The target is a signal transducing protein from unclassified Candidatus Frackibacter.

Target sequence: MSNNNKSGGYVPIYFTQDEYDAKIVKSCLEAGGFKARIHLDARVGYGIIIDPLDNIKVLVPVNEAEAAVEFLTESELEVD

Starting nanobody, numbered sequentially along the chain: QVQLVESGGGSVQPGGSLRLSCVVSGYRGGIKYMGWFRQVPGKGLEWVSGIFVSSGARYYADSVKGRFTISQDNAKNTVYLQMNSLKPEDTAMYYCAALQVDRYSGSPSLYWGKGTQVTVSS

Folding the sequences together gives this model.
Amino acid sequence: MSNNNKSGGYVPIYFTQDEYDAKIVKSCLEAGGFKARIHLDARVGYGIIIDPLDNIKVLVPVNEAEAAVEFLTESELEVD
Amino acid sequence: QVQLVESGGGSVQPGGSLRLSCVVSGYRGGIKYMGWFRQVPGKGLEWVSGIFVSSGARYYADSVKGRFTISQDNAKNTVYLQMNSLKPEDTAMYYCAALQVDRYSGSPSLYWGKGTQVTVSS
């Protein structure tokens, strides 16, 4: 048995410093049938989010991650 | 480089219609997905609609379903957003965006237009 059981969780598949770029990627993934969430890593402090060094992540469920990465990076110009 | 130029914005009364255009120029190979986004000053960016270039599959935010139609004309390298039954809450700057994948890169390239203003008011 594995020492680590990761069933049911979300994992990041795309990282950016630009919230607008995260939203394009999220919309593309959702249109492709993937569950996608944007997560902003926030420094802890009484409801204050400080973002100059934080990464913005687009996450999908673990069970969708491999297919989502392939989908997001696969060119539609594969016809030769 | 891909360049996106929006046009077709303007002022209309509630219930009116507008058609936005997004002309794509530069190296267009590998564009997978194009979308329309909108932003009201002081608010976050909202996704409106998207289209997959190869399949032509189209998607809409719930707030615009039945009123807006995304389409493309590949001969003109143009994506359109037909907006019918416009409401004051549709007032925003509208942006076209593209997601490009080429087979030599491990990451998508993302492009934004400069926006076109839509104003719906009496």

However plausible they look, the structures and binding effects described here were all computed, and none was measured.

The first trial compared L110Y with the starting design, and its predicted binding was judged worse. In the binder's CDR3, L110 had rested against the target's D21, I24 and V25. Tyrosine kept those contacts and added a hydrogen bond to target Y14, but elsewhere the binder's K32 lost its salt bridge to E76, L99 lost touch with I24, and P108 with Y14. Making room for the larger ring may have cost more than the new bond returned, and leucine stayed.

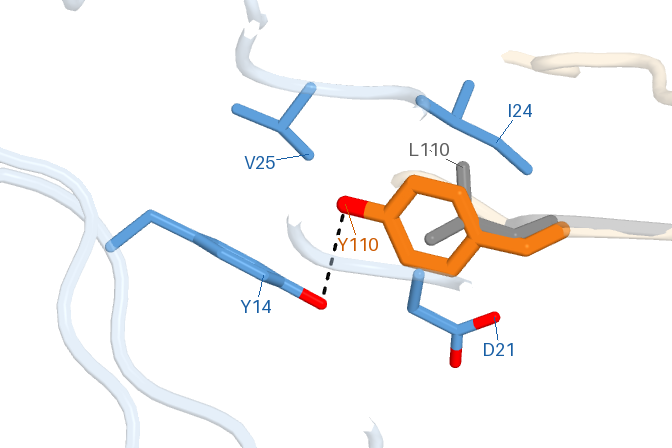
L110Y, with the old side chain in gray, the new one in orange, and target residues Y14, D21, I24 and V25 in blue. In every panel, a dashed line is a polar contact in that particular model; the description keeps to bonds found in a majority of the models.

Next came Y59E, in CDR2. Were it adopted, the prediction went, the target would be held far more weakly. Y59 had lain against target A31 and hydrogen-bonded to its backbone, whereas the glutamate variant could not be placed reliably on the target. A carboxylate probably made a poor substitute for a ring that could both cover a small nonpolar residue and donate a hydrogen bond.

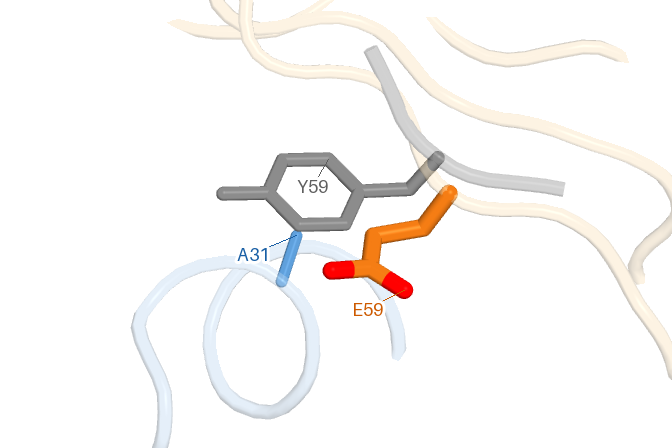
Y59E beside target residue A31.

The predicted affinity conferred by G106R exceeded that of the starting design. This CDR3 position only grazed target T73, both as glycine and as arginine, so the contacts did not explain the gain. A positive charge may have suited this acidic target, or giving up glycine may have steadied the loop. The G106R variant became the working design.

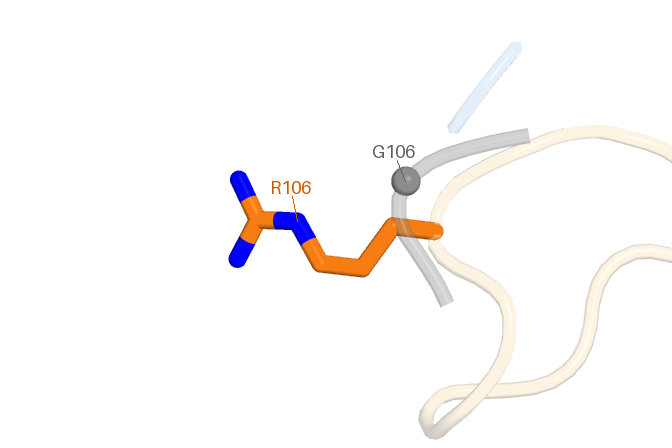
G106R, with no target residue near enough to be drawn.

The binder with F52N was predicted to underperform the working design. F52, in CDR2, had nestled against C28, A31 and F71, all in helical parts of the target. Asparagine made no lasting contact there, although the binder's Y33 picked up one with A31. A small polar amide was presumably a poor match for this hydrophobic patch, and the replacement was dropped.

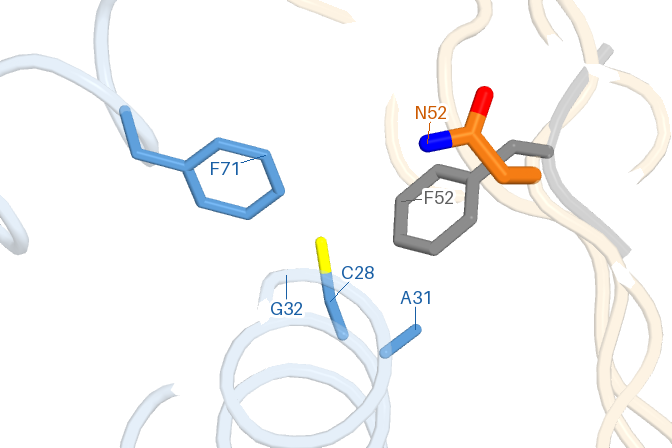
F52N with target residues C28, A31, G32 and F71.

The G30R/K32A variant, changed twice in CDR1, showed greatly reduced binding in the calculations. G30 had made no consistent contact, but K32 had hydrogen-bonded to the backbone of target F71 and E74 and leaned on E76. The variant gave no trustworthy model of the complex. Alanine cannot make lysine's side-chain bonds, which offered a likely explanation, though the arginine at position 30 could also have been responsible.

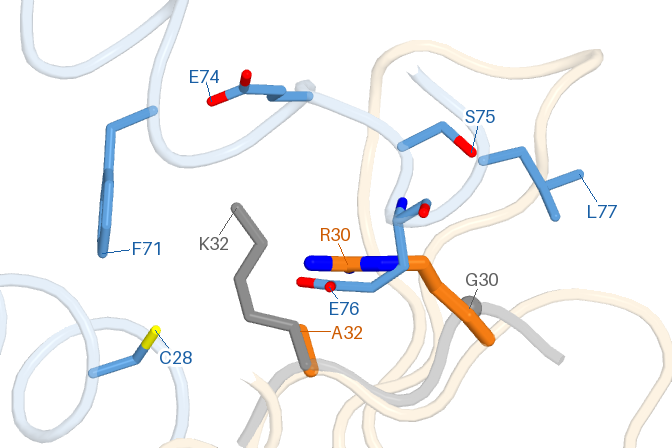
G30R/K32A laid onto the earlier design's pose, with target residues C28, F71, E74, S75, E76 and L77.

V101Y was then weighed against the working design, and its modelled binding was judged far worse. The CDR3 valine had fitted against target T73, E74 and S75, where a helix gives way to a loop. With tyrosine, the binder's position on the target became uncertain. A long aromatic side chain may have been too much for a site that accommodated compact valine.

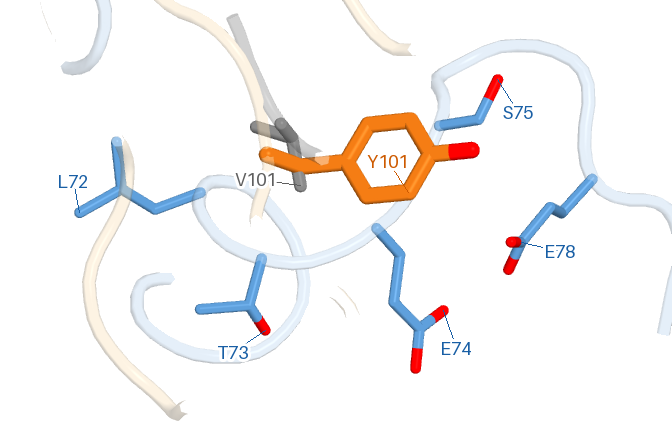
V101Y with target residues L72, T73, E74, S75 and E78.

With I31L in place, the target was expected to be held about as tightly as before. The binder's I31, in CDR1, had only brushed target E76, and leucine found no regular partner. Exchanging similar hydrophobic side chains at the edge of the interface apparently mattered little. The working design kept its isoleucine.

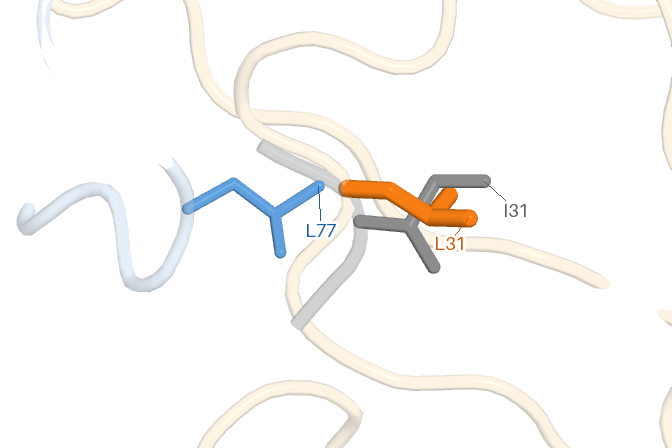
I31L near target residue L77.

The computed affinity with S54D trailed that of the working design by a wide margin. S54, in CDR2, had formed a hydrogen bond to target E76. Aspartate still touched that glutamate, but the bond was gone. A serine hydroxyl can donate a hydrogen bond to a carboxylate, whereas aspartate brings a second negative charge, so repulsion probably compounded the loss.

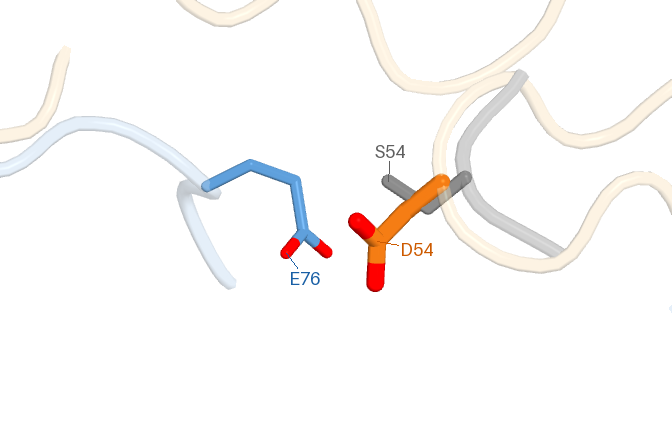
S54D beside target residue E76.

The binder with K32R/S54G fell far short of the working design in predicted binding. These replacements altered both the lysine that bonded to the backbone of target F71 and E74 and the serine that bonded to E76, and no dependable bound arrangement emerged. Arginine preserved the positive charge with a broader, differently shaped tip, while glycine removed the hydroxyl altogether. Either change, or both, could have done the damage.

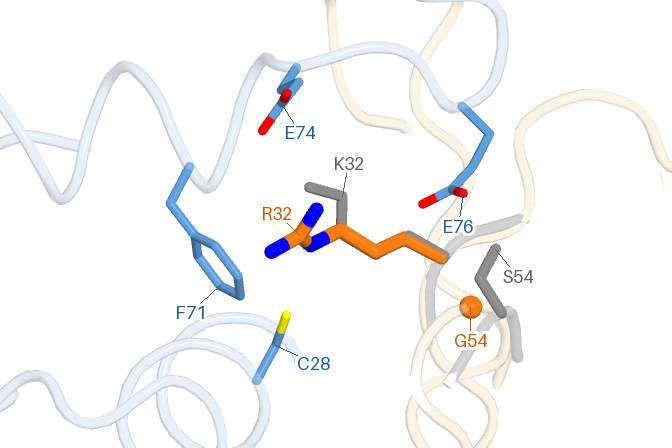
K32R/S54G laid onto the earlier design's pose, with target residues C28, F71, E74 and E76.

The P108A variant showed sharply reduced predicted binding. In the working design this CDR3 proline had sat against target Y14, and with alanine the model could not settle on how the two proteins met. Alanine offers less nonpolar surface to an aromatic ring, so the position may have needed more bulk than a single methyl group could supply.

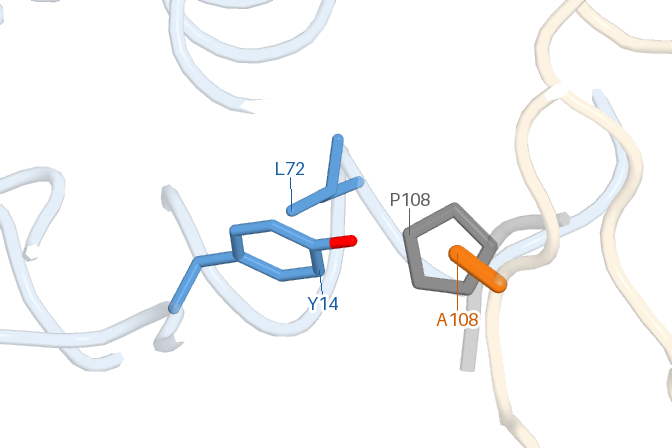
P108A with target residues Y14 and L72.

When Y33S was set against the working design, its computed binding came out far worse. Y33, in CDR1, had stretched across I24, S27 and C28 on a target helix and hydrogen-bonded to S27. The serine variant's placement was too uncertain to read contacts from. Serine also carries a hydroxyl, but it probably lacked the reach to make the same bond and the surface to cover the helix.

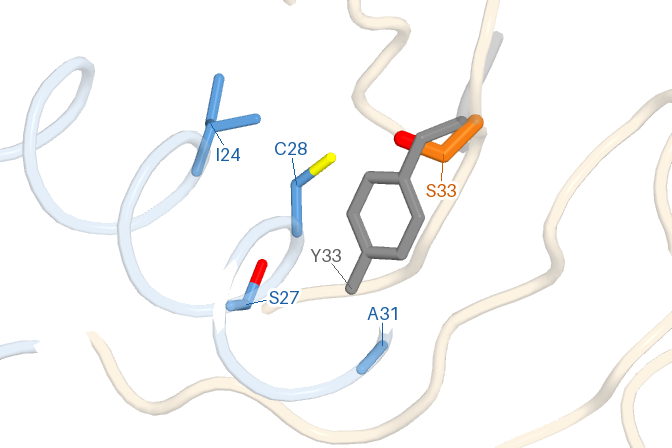
Y33S laid onto the earlier design's pose, with target residues I24, S27, C28 and A31.

Adopting K32Y was predicted to loosen the hold on the target greatly. The lysine's hydrogen bonds to the backbone of target F71 and E74 were again at stake, and the variant produced no convincing complex. Because this replacement came alone, it pointed to position 32 itself. A flexible, positively charged side chain is well suited to the backbone carbonyls at the end of a helix, a role that a rigid, neutral ring probably could not fill.

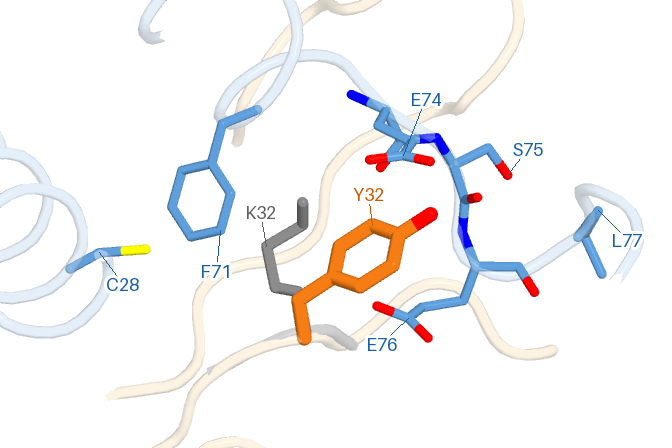
K32Y laid onto the earlier design's pose, with target residues C28, F71, E74, S75, E76 and L77.

The modelled affinity conferred by Y59H surpassed that of the working design. Like tyrosine, histidine lay against target A31 and hydrogen-bonded to its backbone. Both residues offer a flat ring and a hydrogen bond donor, which glutamate had lacked, although the unchanged contacts did not reveal why the smaller ring did better. Y59H joined G106R in the working design.

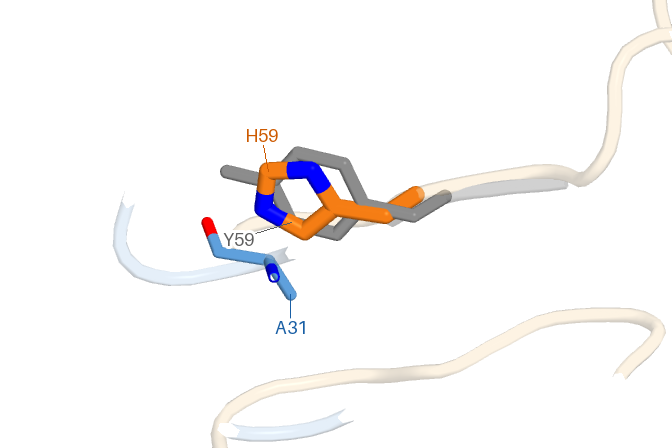
Y59H beside target residue A31.

The binder with F52I/P108I was predicted to outbind the working design. In CDR2, I52 retained contact with target A31 and F71 but gave up C28. In CDR3, I108 reached both Y14 and L72 of the target, where the working design's proline had reached only Y14. The binder's K32 also gained contact with target C28, and Y33 with A31. Isoleucine plausibly supplied the hydrophobic bulk that asparagine and alanine had lacked at these positions, but neither replacement was tried alone, so the credit belonged to the pair. Both were carried forward.

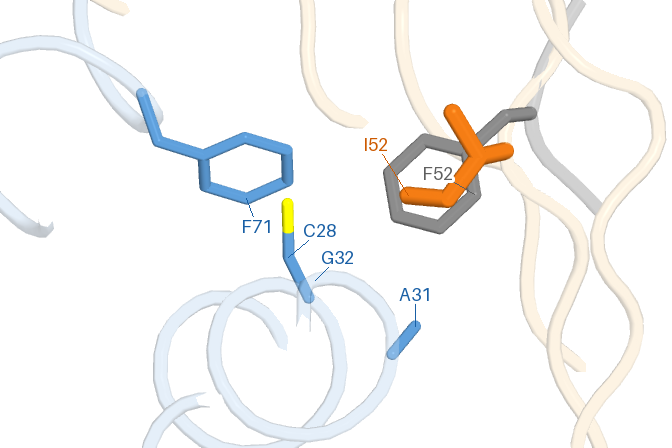
F52I with target residues C28, A31, G32 and F71.

The Y33M variant showed much weaker binding in the predictions. The binder's tyrosine had by now covered target I24, S27, C28 and A31 while bonding to S27. Methionine touched only C28, and a new contact between the binder's K32 and target L72 did not compensate. Hydrophobicity alone seemed insufficient here without a broad ring or a polar group for S27.

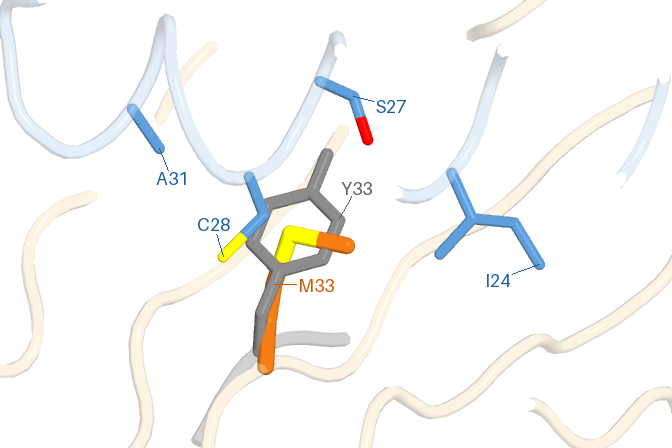
Y33M with target residues I24, S27, C28 and A31.

Y33H was compared with the same working design, and its predicted binding was judged worse. Histidine preserved the hydrogen bond to target S27 and the contacts with S27 and C28, but lost I24 and A31, while the binder's K32 again picked up target L72. The setback was milder than with methionine, suggesting that a hydrogen-bonding ring did part of the job and that tyrosine's greater reach did the rest. Y33 stayed.

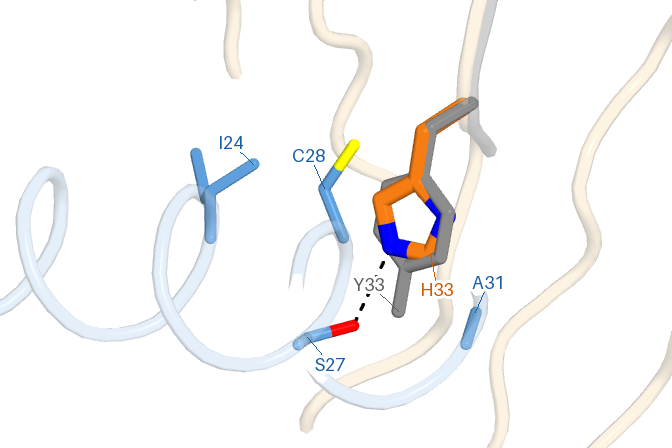
Y33H with target residues I24, S27, C28 and A31.

V101Y was tried again, now alongside Y59H and F52I/P108I, and its predicted affinity trailed that of the working design. Valine had touched target T73 and S75, whereas tyrosine touched only T73. The binder's R106, which by this stage had acquired a salt bridge to target E70 as well as a hydrogen bond and close contact with T73, lost all of them. The ring may have crowded the arginine away from the helix, and valine was retained.

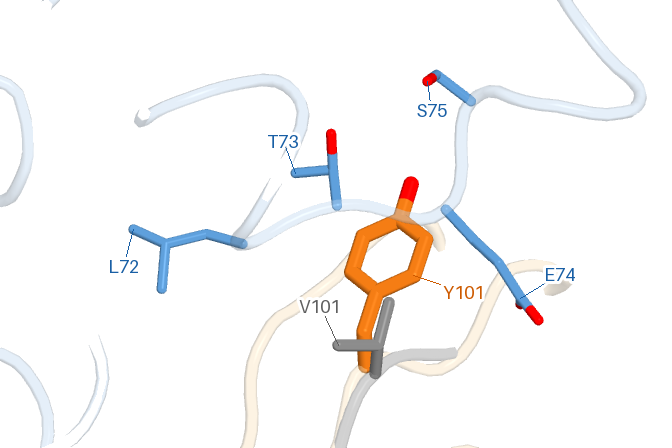
V101Y with target residues L72, T73, E74 and S75.

The best design overall carried F52I/Y59H/G106R/P108I. It was predicted to bind far better than the starting nanobody, and its interface was modelled with confidence.

Final sequence: QVQLVESGGGSVQPGGSLRLSCVVSGYRGGIKYMGWFRQVPGKGLEWVSGIIVSSGARHYADSVKGRFTISQDNAKNTVYLQMNSLKPEDTAMYYCAALQVDRYSRSISLYWGKGTQVTVSS

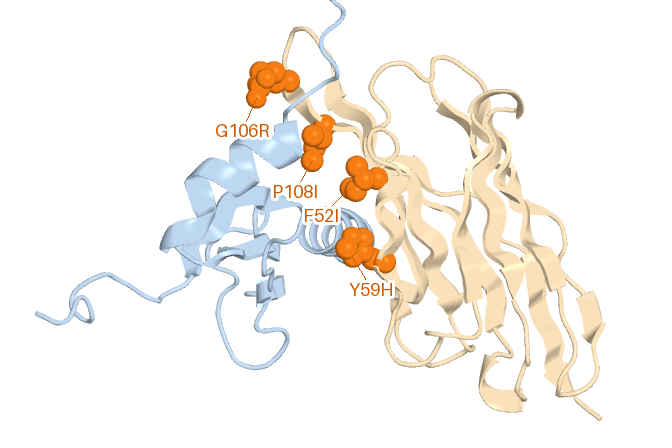
The whole final complex, with the target in pale blue, the binder in pale orange, and the side chains changed by F52I/Y59H/G106R/P108I as orange spheres.

Taken together, the predictions favored a binder that covered the target's helical surface from Y20 to A31 with mostly nonpolar side chains and met the acidic stretch from E70 to E76 with positive charges and hydrogen bond donors. For the first job, they favored tyrosine at binder position 33, a hydrogen-bonding ring at 59, with histidine ahead of tyrosine, and leucine at 110. Positions 52 and 108 called for substantial hydrophobic side chains, with the isoleucine pair doing best. The binder's framework residues F37, Q39, L45, W47 and W112, along with A97 and L99 in CDR3, also lined this surface, but were never varied.

Along the acidic stretch, the predictions favored lysine at binder position 32 for the target's backbone, serine at 54 near E76, compact valine at 101, and arginine at 106 within reach of E70 and T73. They argued against introducing acidic side chains at 54 or 59, shrinking 52 to asparagine or 108 to alanine, and giving up the tyrosine at 33. They also argued against putting tyrosine at 32, 101 or 110, where even a new hydrogen bond, as at 110, could come at the expense of neighboring contacts.